# A two-helix minibinder against a hydrogenase maturation protease

The target was a hydrogenase maturation protease from Candidatus Edwardsbacteria, or possibly one domain of it. The site lay mainly on two neighboring helices, where exposed hydrophobic side chains were bordered by charged residues and loops.

Target sequence: MSEKAKTLILGMGNAIASDDAIGLIIAEQIKQDPKFTGIDVETIESGGLAILESLQGYHSAIIIDSIKTGLRRPGEIIRFRPEDFDCTQRSAGVHDVGFFTSLKLGRKLNMKIPERIEIIAVEILENRRVSEDITPEVRAAIDPVIEMIKGMV

Starting binder: MPLSDMSEERRREVAEILEEAAELVSNDLAFVEASFRESGGPEEYLRRFARRVAWLLRKIIEFINQ

Structure prediction before any mutation:
């Protein structure tokens, strides 16, 4: 049992942009799941400054988000770390430039940024229209993502 | 501490931090603007955004004064 490892589960997205809400939806389900009792779970809709603030003080973080690579089917799940992805502005992204800029800046400023950050991203198509509904293929990713996260905490 | 006492290397480092901070603030502001139509209170979002900008500026000042 690690009493010193503090993990944040952070769901990111836009609640009114259809499949771009998937990270928020998954995080809200995790908040209500008794198997995650005692683990901090947050949702965030703002950009990289808010991410930087949310990460403060955690040893590790699991970030749940969407990604639009165009290289995978919608609903496919991609697990990676920031260092495994080219984090320049040329990469498709985990809500883009703001996230990677915030990590870089936080480290330059000697902020307490988690040593281990894992990103679980669900492939989506571009936003189709303003909607609170997600597509069936992206919805099908919810349970597999939650099971993956159970194995990580 | 007068800025004129900084080495050229330190001045470049501070300039890079300020540029990155400006980019981050600008990106978050765009999110706040996009959220106005869908939030229950634009005042709350603006207040959080302003607090975070002030927080970031304090962190940069601490860095400069090290």
């Amino acid at each position: 049992m690690s009493e010193k490892a503090k993990t944040l589960i952070l769901g990111m997205g836009n609640a009114i942009a259809s499949d771009d809400a998937i990270g928020l939806i998954i995080a809200e389900q995790i908040k209500q799941d008794p198997k995650f009792t005692g683990i901090d779970v947050e949702t965030i809709e703002s950009g990289g400054l808010a991410i930087l603030e949310s990460l403060q003080g955690y040893h590790s973080a699991i970030i749940i988000d969407s990604i639009k690579t165009g290289l995978r089917r919608p609903g496919e799940i991609i697990r990676f770390r920031p260092e495994d992805f080219d984090c320049t502005q040329r990469s498709a992204g985990v809500h883009d430039v703001g996230f990677f800029t915030s990590l870089k800046l936080g480290r330059k400023l000697n902020m307490k940024i988690p040593e281990r950050i894992e990103i679980i991203a669900v492939e989506i198509l571009e936003n189709r229209r303003v909607s609170e509904d997600i597509t069936p293929e992206v919805r099908a990713a919810i349970d597999p993502v939650i099971e993956m996260i159970k194995g990580m905490v | 501490m007068p800025l004129s006492d900084m080495s050229e290397e330190r001045r470049r480092e501070v300039a890079e931090i300020l540029e990155e901070a400006a980019e981050l603030v600008s990106n978050d502001l765009a999110f706040v603007e996009a959220s106005f139509r869908e939030s229950g209170g634009p005042e709350e979002y603006l207040r959080r955004f302003a607090r975070r900008v002030a927080w970031l500026l304090r962190k940069i000042i601490e860095f400069i004064n090290q």

Nothing here was measured: the structures were modelled, and every statement about binding came from a computed assessment of the interface.

In the starting model, binder helix 1 ran from the target's Lys108 past Leu105 and Leu49 toward Ile16. Helix 2 lay against the target's Leu49, Glu53, Leu109 and Met111. Each mutant was made from, and compared with, the best design so far, called the template. All mutations were in the binder.

## Helix 1 beside the target's lysines

The first mutation was E20L, in helix 1, where Glu20 had packed against the target's Lys104 and Lys108 and formed salt bridges with both. The mutant ranked better and became the template. Leu20 still lay against both lysines and also reached the target's Thr101 and Leu105. Lysine has a long hydrocarbon stem beneath its charge, and covering those stems together with Leu105 was probably worth more than the solvent-exposed salt bridges.

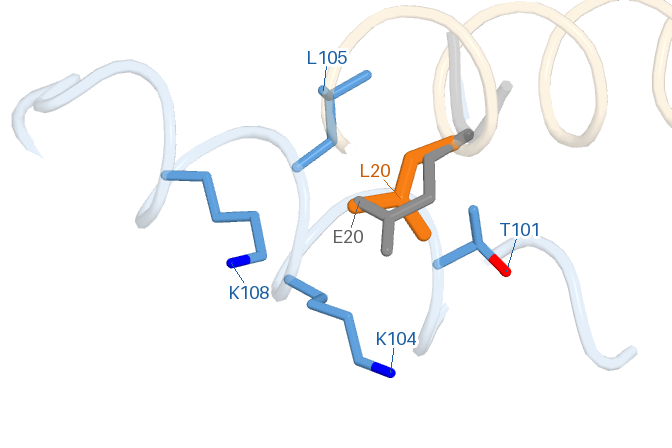
E20L with target Thr101, Lys104, Leu105 and Lys108, showing the old side chain in gray, the new one in orange and the target's residues in blue. Each close-up shows one of several predicted models, with close polar atoms joined by dashes; the description keeps to bonds found in a majority of the models.

## Both helices across the Leu49 face

Y45N replaced a helix 2 tyrosine that rested on the target's Glu45. The ranking hardly moved, and the template was kept. Asn45 had no steady contact with the target, which suggested that the ring's peripheral packing contributed little.

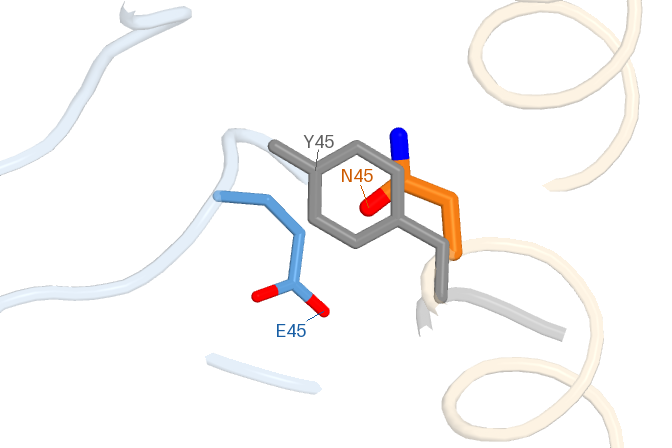
Y45N with target Glu45.

M1P, I17A and L56T came together. Met1 had no steady target contact, Ile17 in helix 1 packed on the target's Lys108 and Leu109, and Leu56 in helix 2 met its Leu49 and Leu105. This mutant ranked far worse and was dropped. Pro1 stayed clear of the target, Ala17 only grazed it, and Thr56 kept Leu49 but lost Leu105. Thinner hydrophobic packing from both helices was the likely cause, though no single mutation could be blamed.

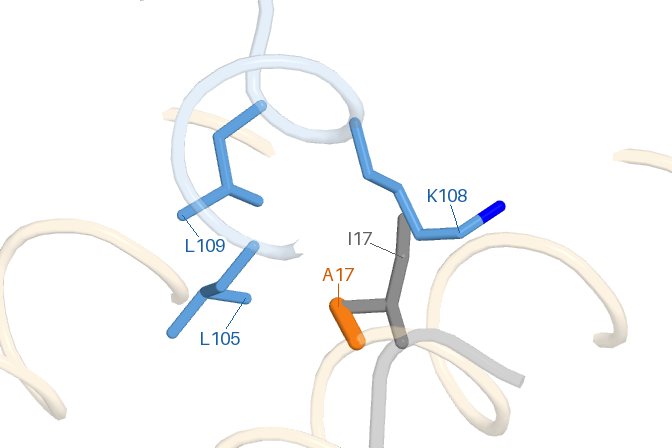
I17A with target Leu105, Lys108 and Leu109.

L24I altered a helix 1 leucine seated among the target's Gly48, Leu49, Gly98, Thr101 and Ser102. Predicted binding was essentially unchanged, so Leu24 stayed. Isoleucine kept most of those neighbors, trading Gly98 for Leu105. The hollow left by the small target residues apparently accepted either compact, branched side chain.

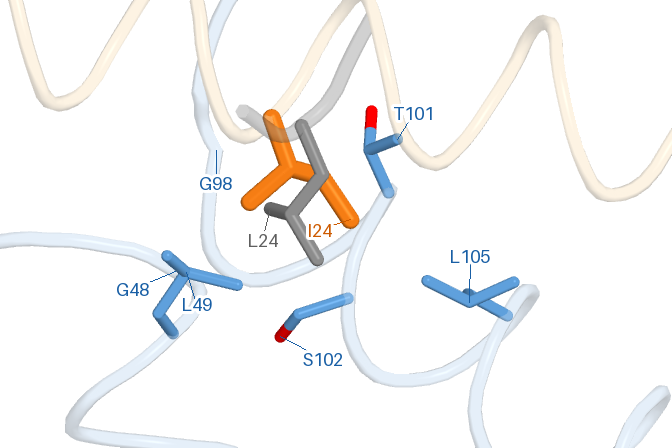
L24I with target Gly48, Leu49, Gly98, Thr101, Ser102 and Leu105.

R52G removed a helix 2 side chain that formed salt bridges with the target's Glu45 and Glu53 and packed on its Leu49 and Ala50. The mutant ranked level with the template and was not adopted. Gly52 merely brushed Leu49, and the binder's Arg48 and Arg51 lost their salt bridges as well. This charged network seemed dispensable, although the contacts did not explain why so much could go at no apparent cost.

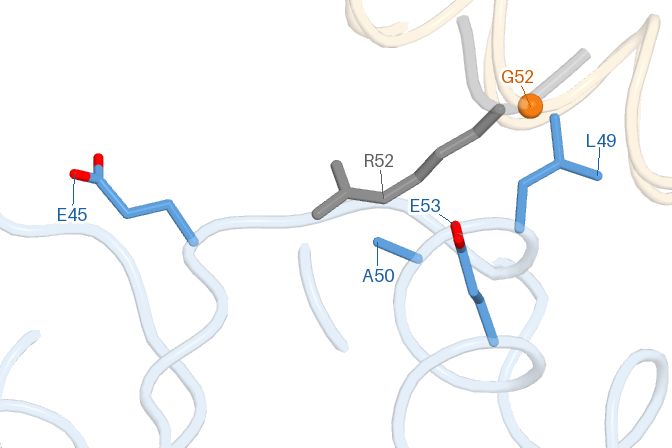
R52G with target Glu45, Leu49, Ala50 and Glu53.

The next mutant combined D28H, E38Y and R52H. In helix 1, Asp28 packed on the target's Gly47 and Leu49 and hydrogen-bonded to the backbone of Gly48 and Leu49, while Glu38 touched the target's Val130. Arg52 bridged the two target glutamates. The set was predicted to diminish binding greatly and was discarded. Tyr38 added contact with the target's Ile16 and His52 hydrogen-bonded to its Glu53, but His28 made neither backbone bond. Aspartate is well suited to capping the free amide groups at the start of a helix, so losing that cap was a plausible cause, though it was not isolated.

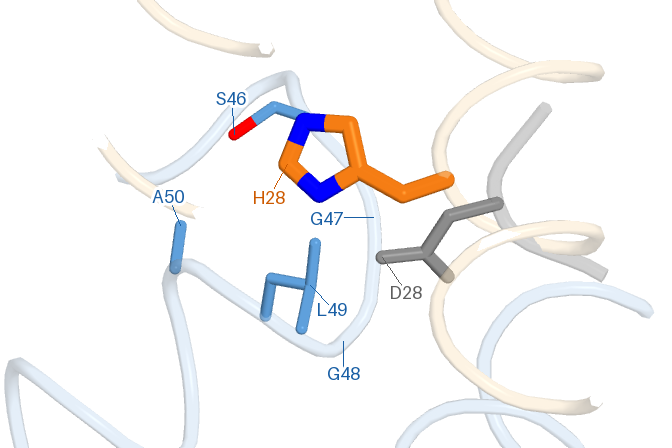
D28H with target Ser46, Gly47, Gly48, Leu49 and Ala50.

L20S, L24D and F63G changed the leucine beside the target's lysines, the leucine over its Gly48 and Gly98, and a helix 2 phenylalanine resting on its Leu109. The result ranked far below the template, which stood. No reliable bound arrangement emerged, so new contacts could not be read. Presumably the combination stripped away too much hydrophobic surface while putting a charge into a sheltered hollow.

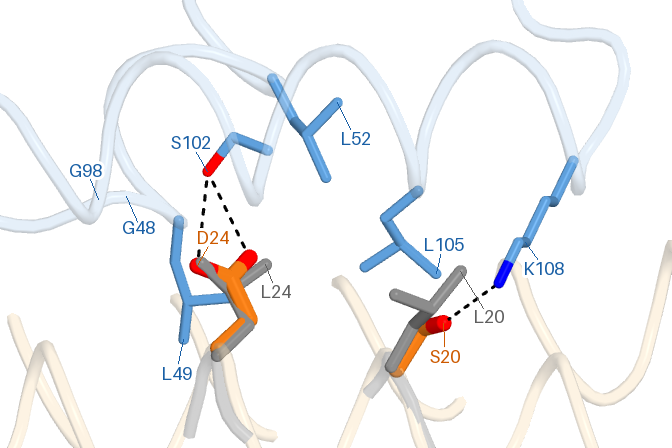
L20S and L24D with target Gly48, Leu49, Gly98, Ser102, Leu105 and Lys108.

S39L, R52K and L56G followed. Ser39 in helix 1 had only skimmed the target's Ile16, Arg52 paired with its glutamates, and Leu56 spanned its Leu49 and Leu105. A large loss of binding was predicted, and the mutant was set aside. The model could not place this binder with confidence. Lysine preserved the charge at position 52, so suspicion fell more on Gly56, which would remove central packing and could loosen the helix, but the effects were not separated.

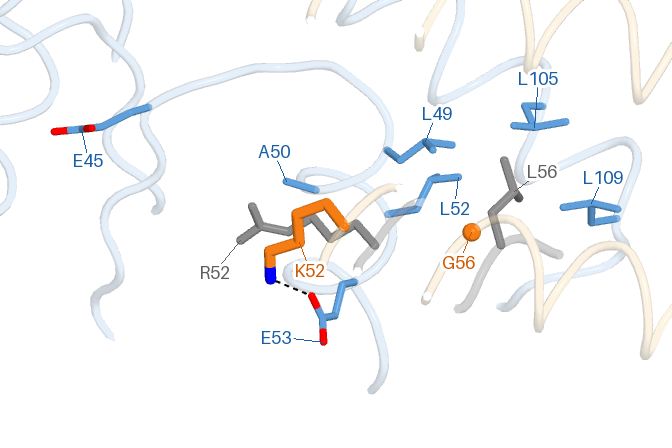
R52K and L56G with target Glu45, Leu49, Ala50, Glu53, Leu105 and Leu109.

## The loops around Asn14 and Ser46

F31I, A34R and S35R all fell in the later turns of helix 1. Phe31 had packed on the target's Ser46, Ala34 had no steady contact, and Ser35 lightly touched the target's Asn14. Together they were predicted to boost binding, and this mutant became the template. Ile31 only grazed the target's Ser46 and Gly47, Arg34 made no lasting contact, and Arg35 packed on Asn14. Arginine's reach toward this polar loop may have helped, as might its greater helix propensity than serine, but the gain belonged to the set as a whole.

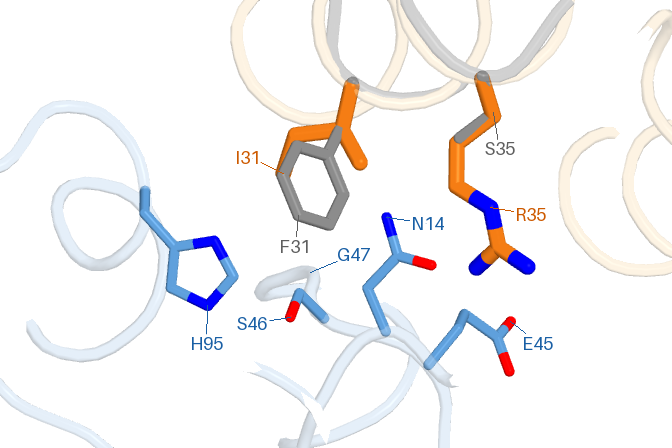
F31I and S35R with target Asn14, Glu45, Ser46, Gly47 and His95.

## The hollow by Gly48 and the rim by Glu53

L24M exchanged the leucine lying on the target's Gly48, Leu49, Gly98 and Ser102. It ranked worse, and leucine was retained. Met24 reached the target's Leu105 but left Gly98, and the binder's Glu23 lost its packing on the target's Thr101. Isoleucine had made the same trade of Gly98 for Leu105 harmlessly, so methionine's longer, more flexible chain was the likelier problem.

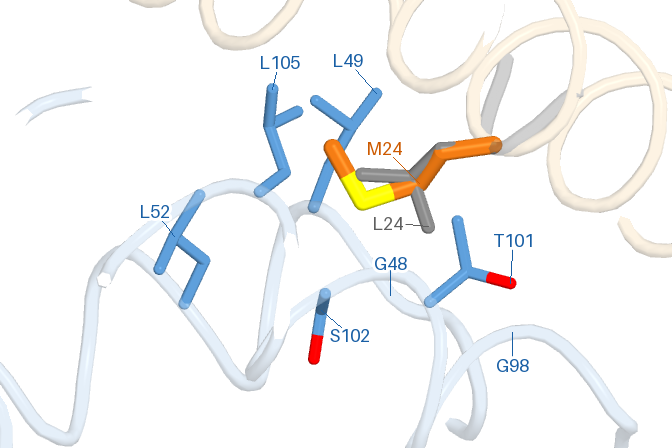
L24M with target Gly48, Leu49, Gly98, Thr101, Ser102 and Leu105.

V25I enlarged a helix 1 valine that had no steady target contact. It made no appreciable difference to the ranking and was not kept. Ile25 did not engage the target either, so the extra carbon seemingly had nothing there to cover.

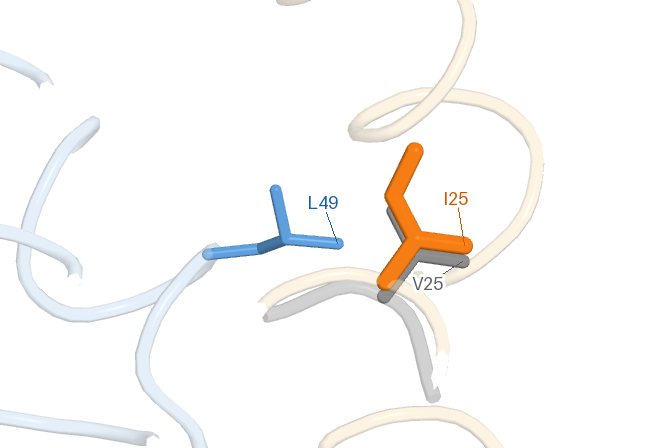
V25I with target Leu49.

A50L, R52L and L56I were all in helix 2. Ala50 had no steady target contact, Arg52 held its salt bridges to the target's Glu45 and Glu53, and Leu56 packed on its Leu49 and Leu105. The mutant ranked alongside the template without replacing it. Leu50 remained off the interface, Leu52 packed on the target's Leu49, Ala50 and Glu53, and Ile56 kept both of the old leucine's partners. Unlike the threonine and glycine in earlier sets, isoleucine preserved the hydrophobic bulk at position 56, which probably helped the interface hold.

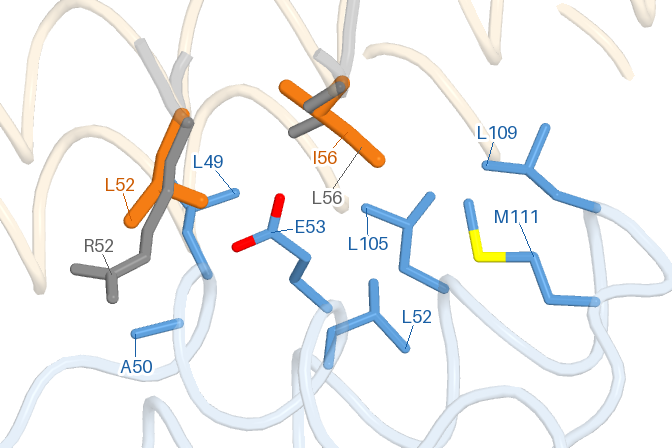
R52L and L56I with target Leu49, Ala50, Glu53, Leu105 and Leu109.

R52L was then made alone, replacing the arginine that bridged the target's glutamates and covered its Leu49 and Ala50. Predicted binding held steady, and the template was unchanged. Leu52 again packed on Leu49, Ala50 and Glu53. The binder's Arg48 lost its salt bridge to the target's Glu45, while its Arg35 and Tyr45 gained hydrogen bonds to that residue. Position 52 did not appear to need a charge.

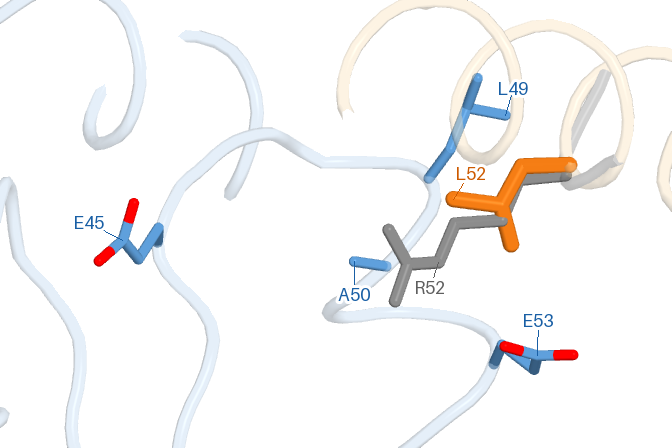
R52L with target Glu45, Leu49, Ala50 and Glu53.

R52A shortened the same arginine, with its salt bridges and its packing on the target's Leu49 and Ala50, to a methyl group. This mutant ranked worse and was not carried forward. Ala52 touched only Leu49, and the binder's Arg48 again lost its salt bridge. Glycine had given up still more contact without penalty, so the contacts did not explain this decline.

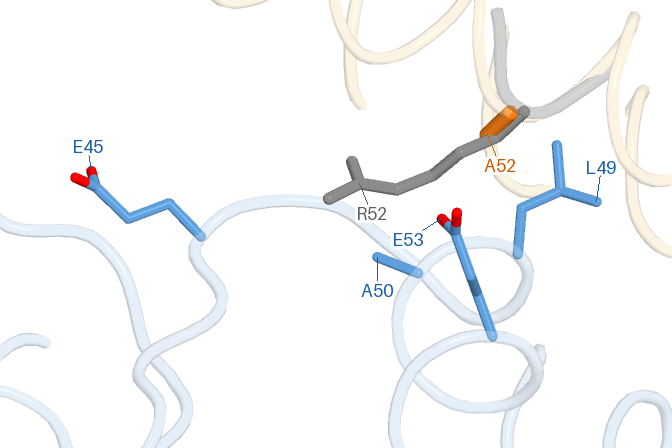
R52A with target Glu45, Leu49, Ala50 and Glu53.

## The patch around Leu105

L20F, D28L and F63R were combined. Leu20 had lain against the target's Thr101, Lys104, Leu105 and Lys108, Asp28 had bonded to the backbone of its Gly48 and Leu49, and Phe63 had covered its Leu109. The ranking fell steeply, and the template stayed. No trustworthy complex was obtained. Leucine could not accept the backbone hydrogen bonds, arginine brought charge to a hydrophobic contact, and phenylalanine added bulk, any of which might have contributed.

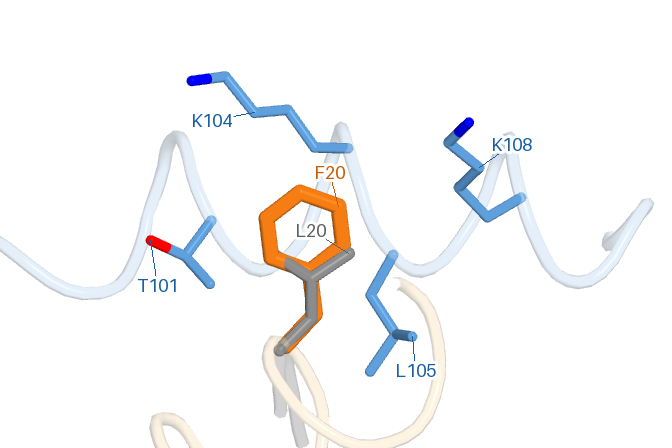
L20F with target Thr101, Lys104, Leu105 and Lys108.

L20Y put an aromatic ring in place of the leucine nestled among the target's Thr101, Lys104, Leu105 and Lys108. It was predicted to diminish binding, so Leu20 remained. Tyr20 touched the same residues, so the contacts alone did not account for the loss. A large, rigid ring may have fitted between the lysine stems less comfortably than leucine.

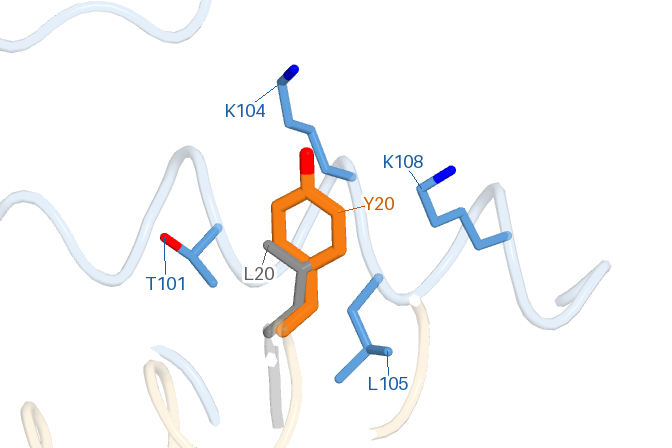
L20Y with target Thr101, Lys104, Leu105 and Lys108.

## What the target wants from a binder

The best design carried E20L, F31I, A34R and S35R. It ranked far better than the starting binder, and its interface was predicted with confidence.

Final binder: MPLSDMSEERRREVAEILELAAELVSNDLAIVERRFRESGGPEEYLRRFARRVAWLLRKIIEFINQ

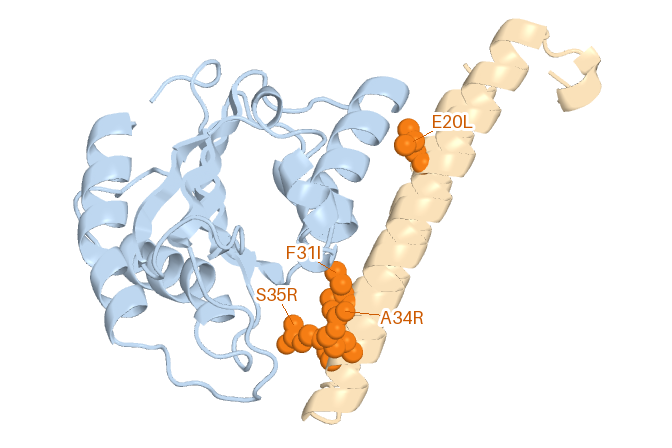
The final complex, with the target in pale blue, the binder in pale orange and side chains that differ from the start as orange spheres.

The predictions favored hydrophobic cover over the target's Leu49, Leu105 and Leu109. At binder position 20, leucine was preferred to glutamate or tyrosine, even beside two lysines. Position 24 suited leucine or isoleucine better than methionine. Ile17, Leu56 or Ile56, and Phe63 completed this surface, while Asp28 capped the target's backbone at Gly48 and Leu49, although these positions were only changed in combinations. Trp55, Lys59 and Ile60 also packed on the target but were never varied.

The edges were more permissive. The predictions favored Ile31, Arg34 and Arg35 as a group, and were indifferent to the changes made at positions 25 and 45. Position 52 accepted arginine, leucine or glycine, though not alanine. What they disfavored most were combinations that put small or polar residues into the hydrophobic center or took away the aspartate cap.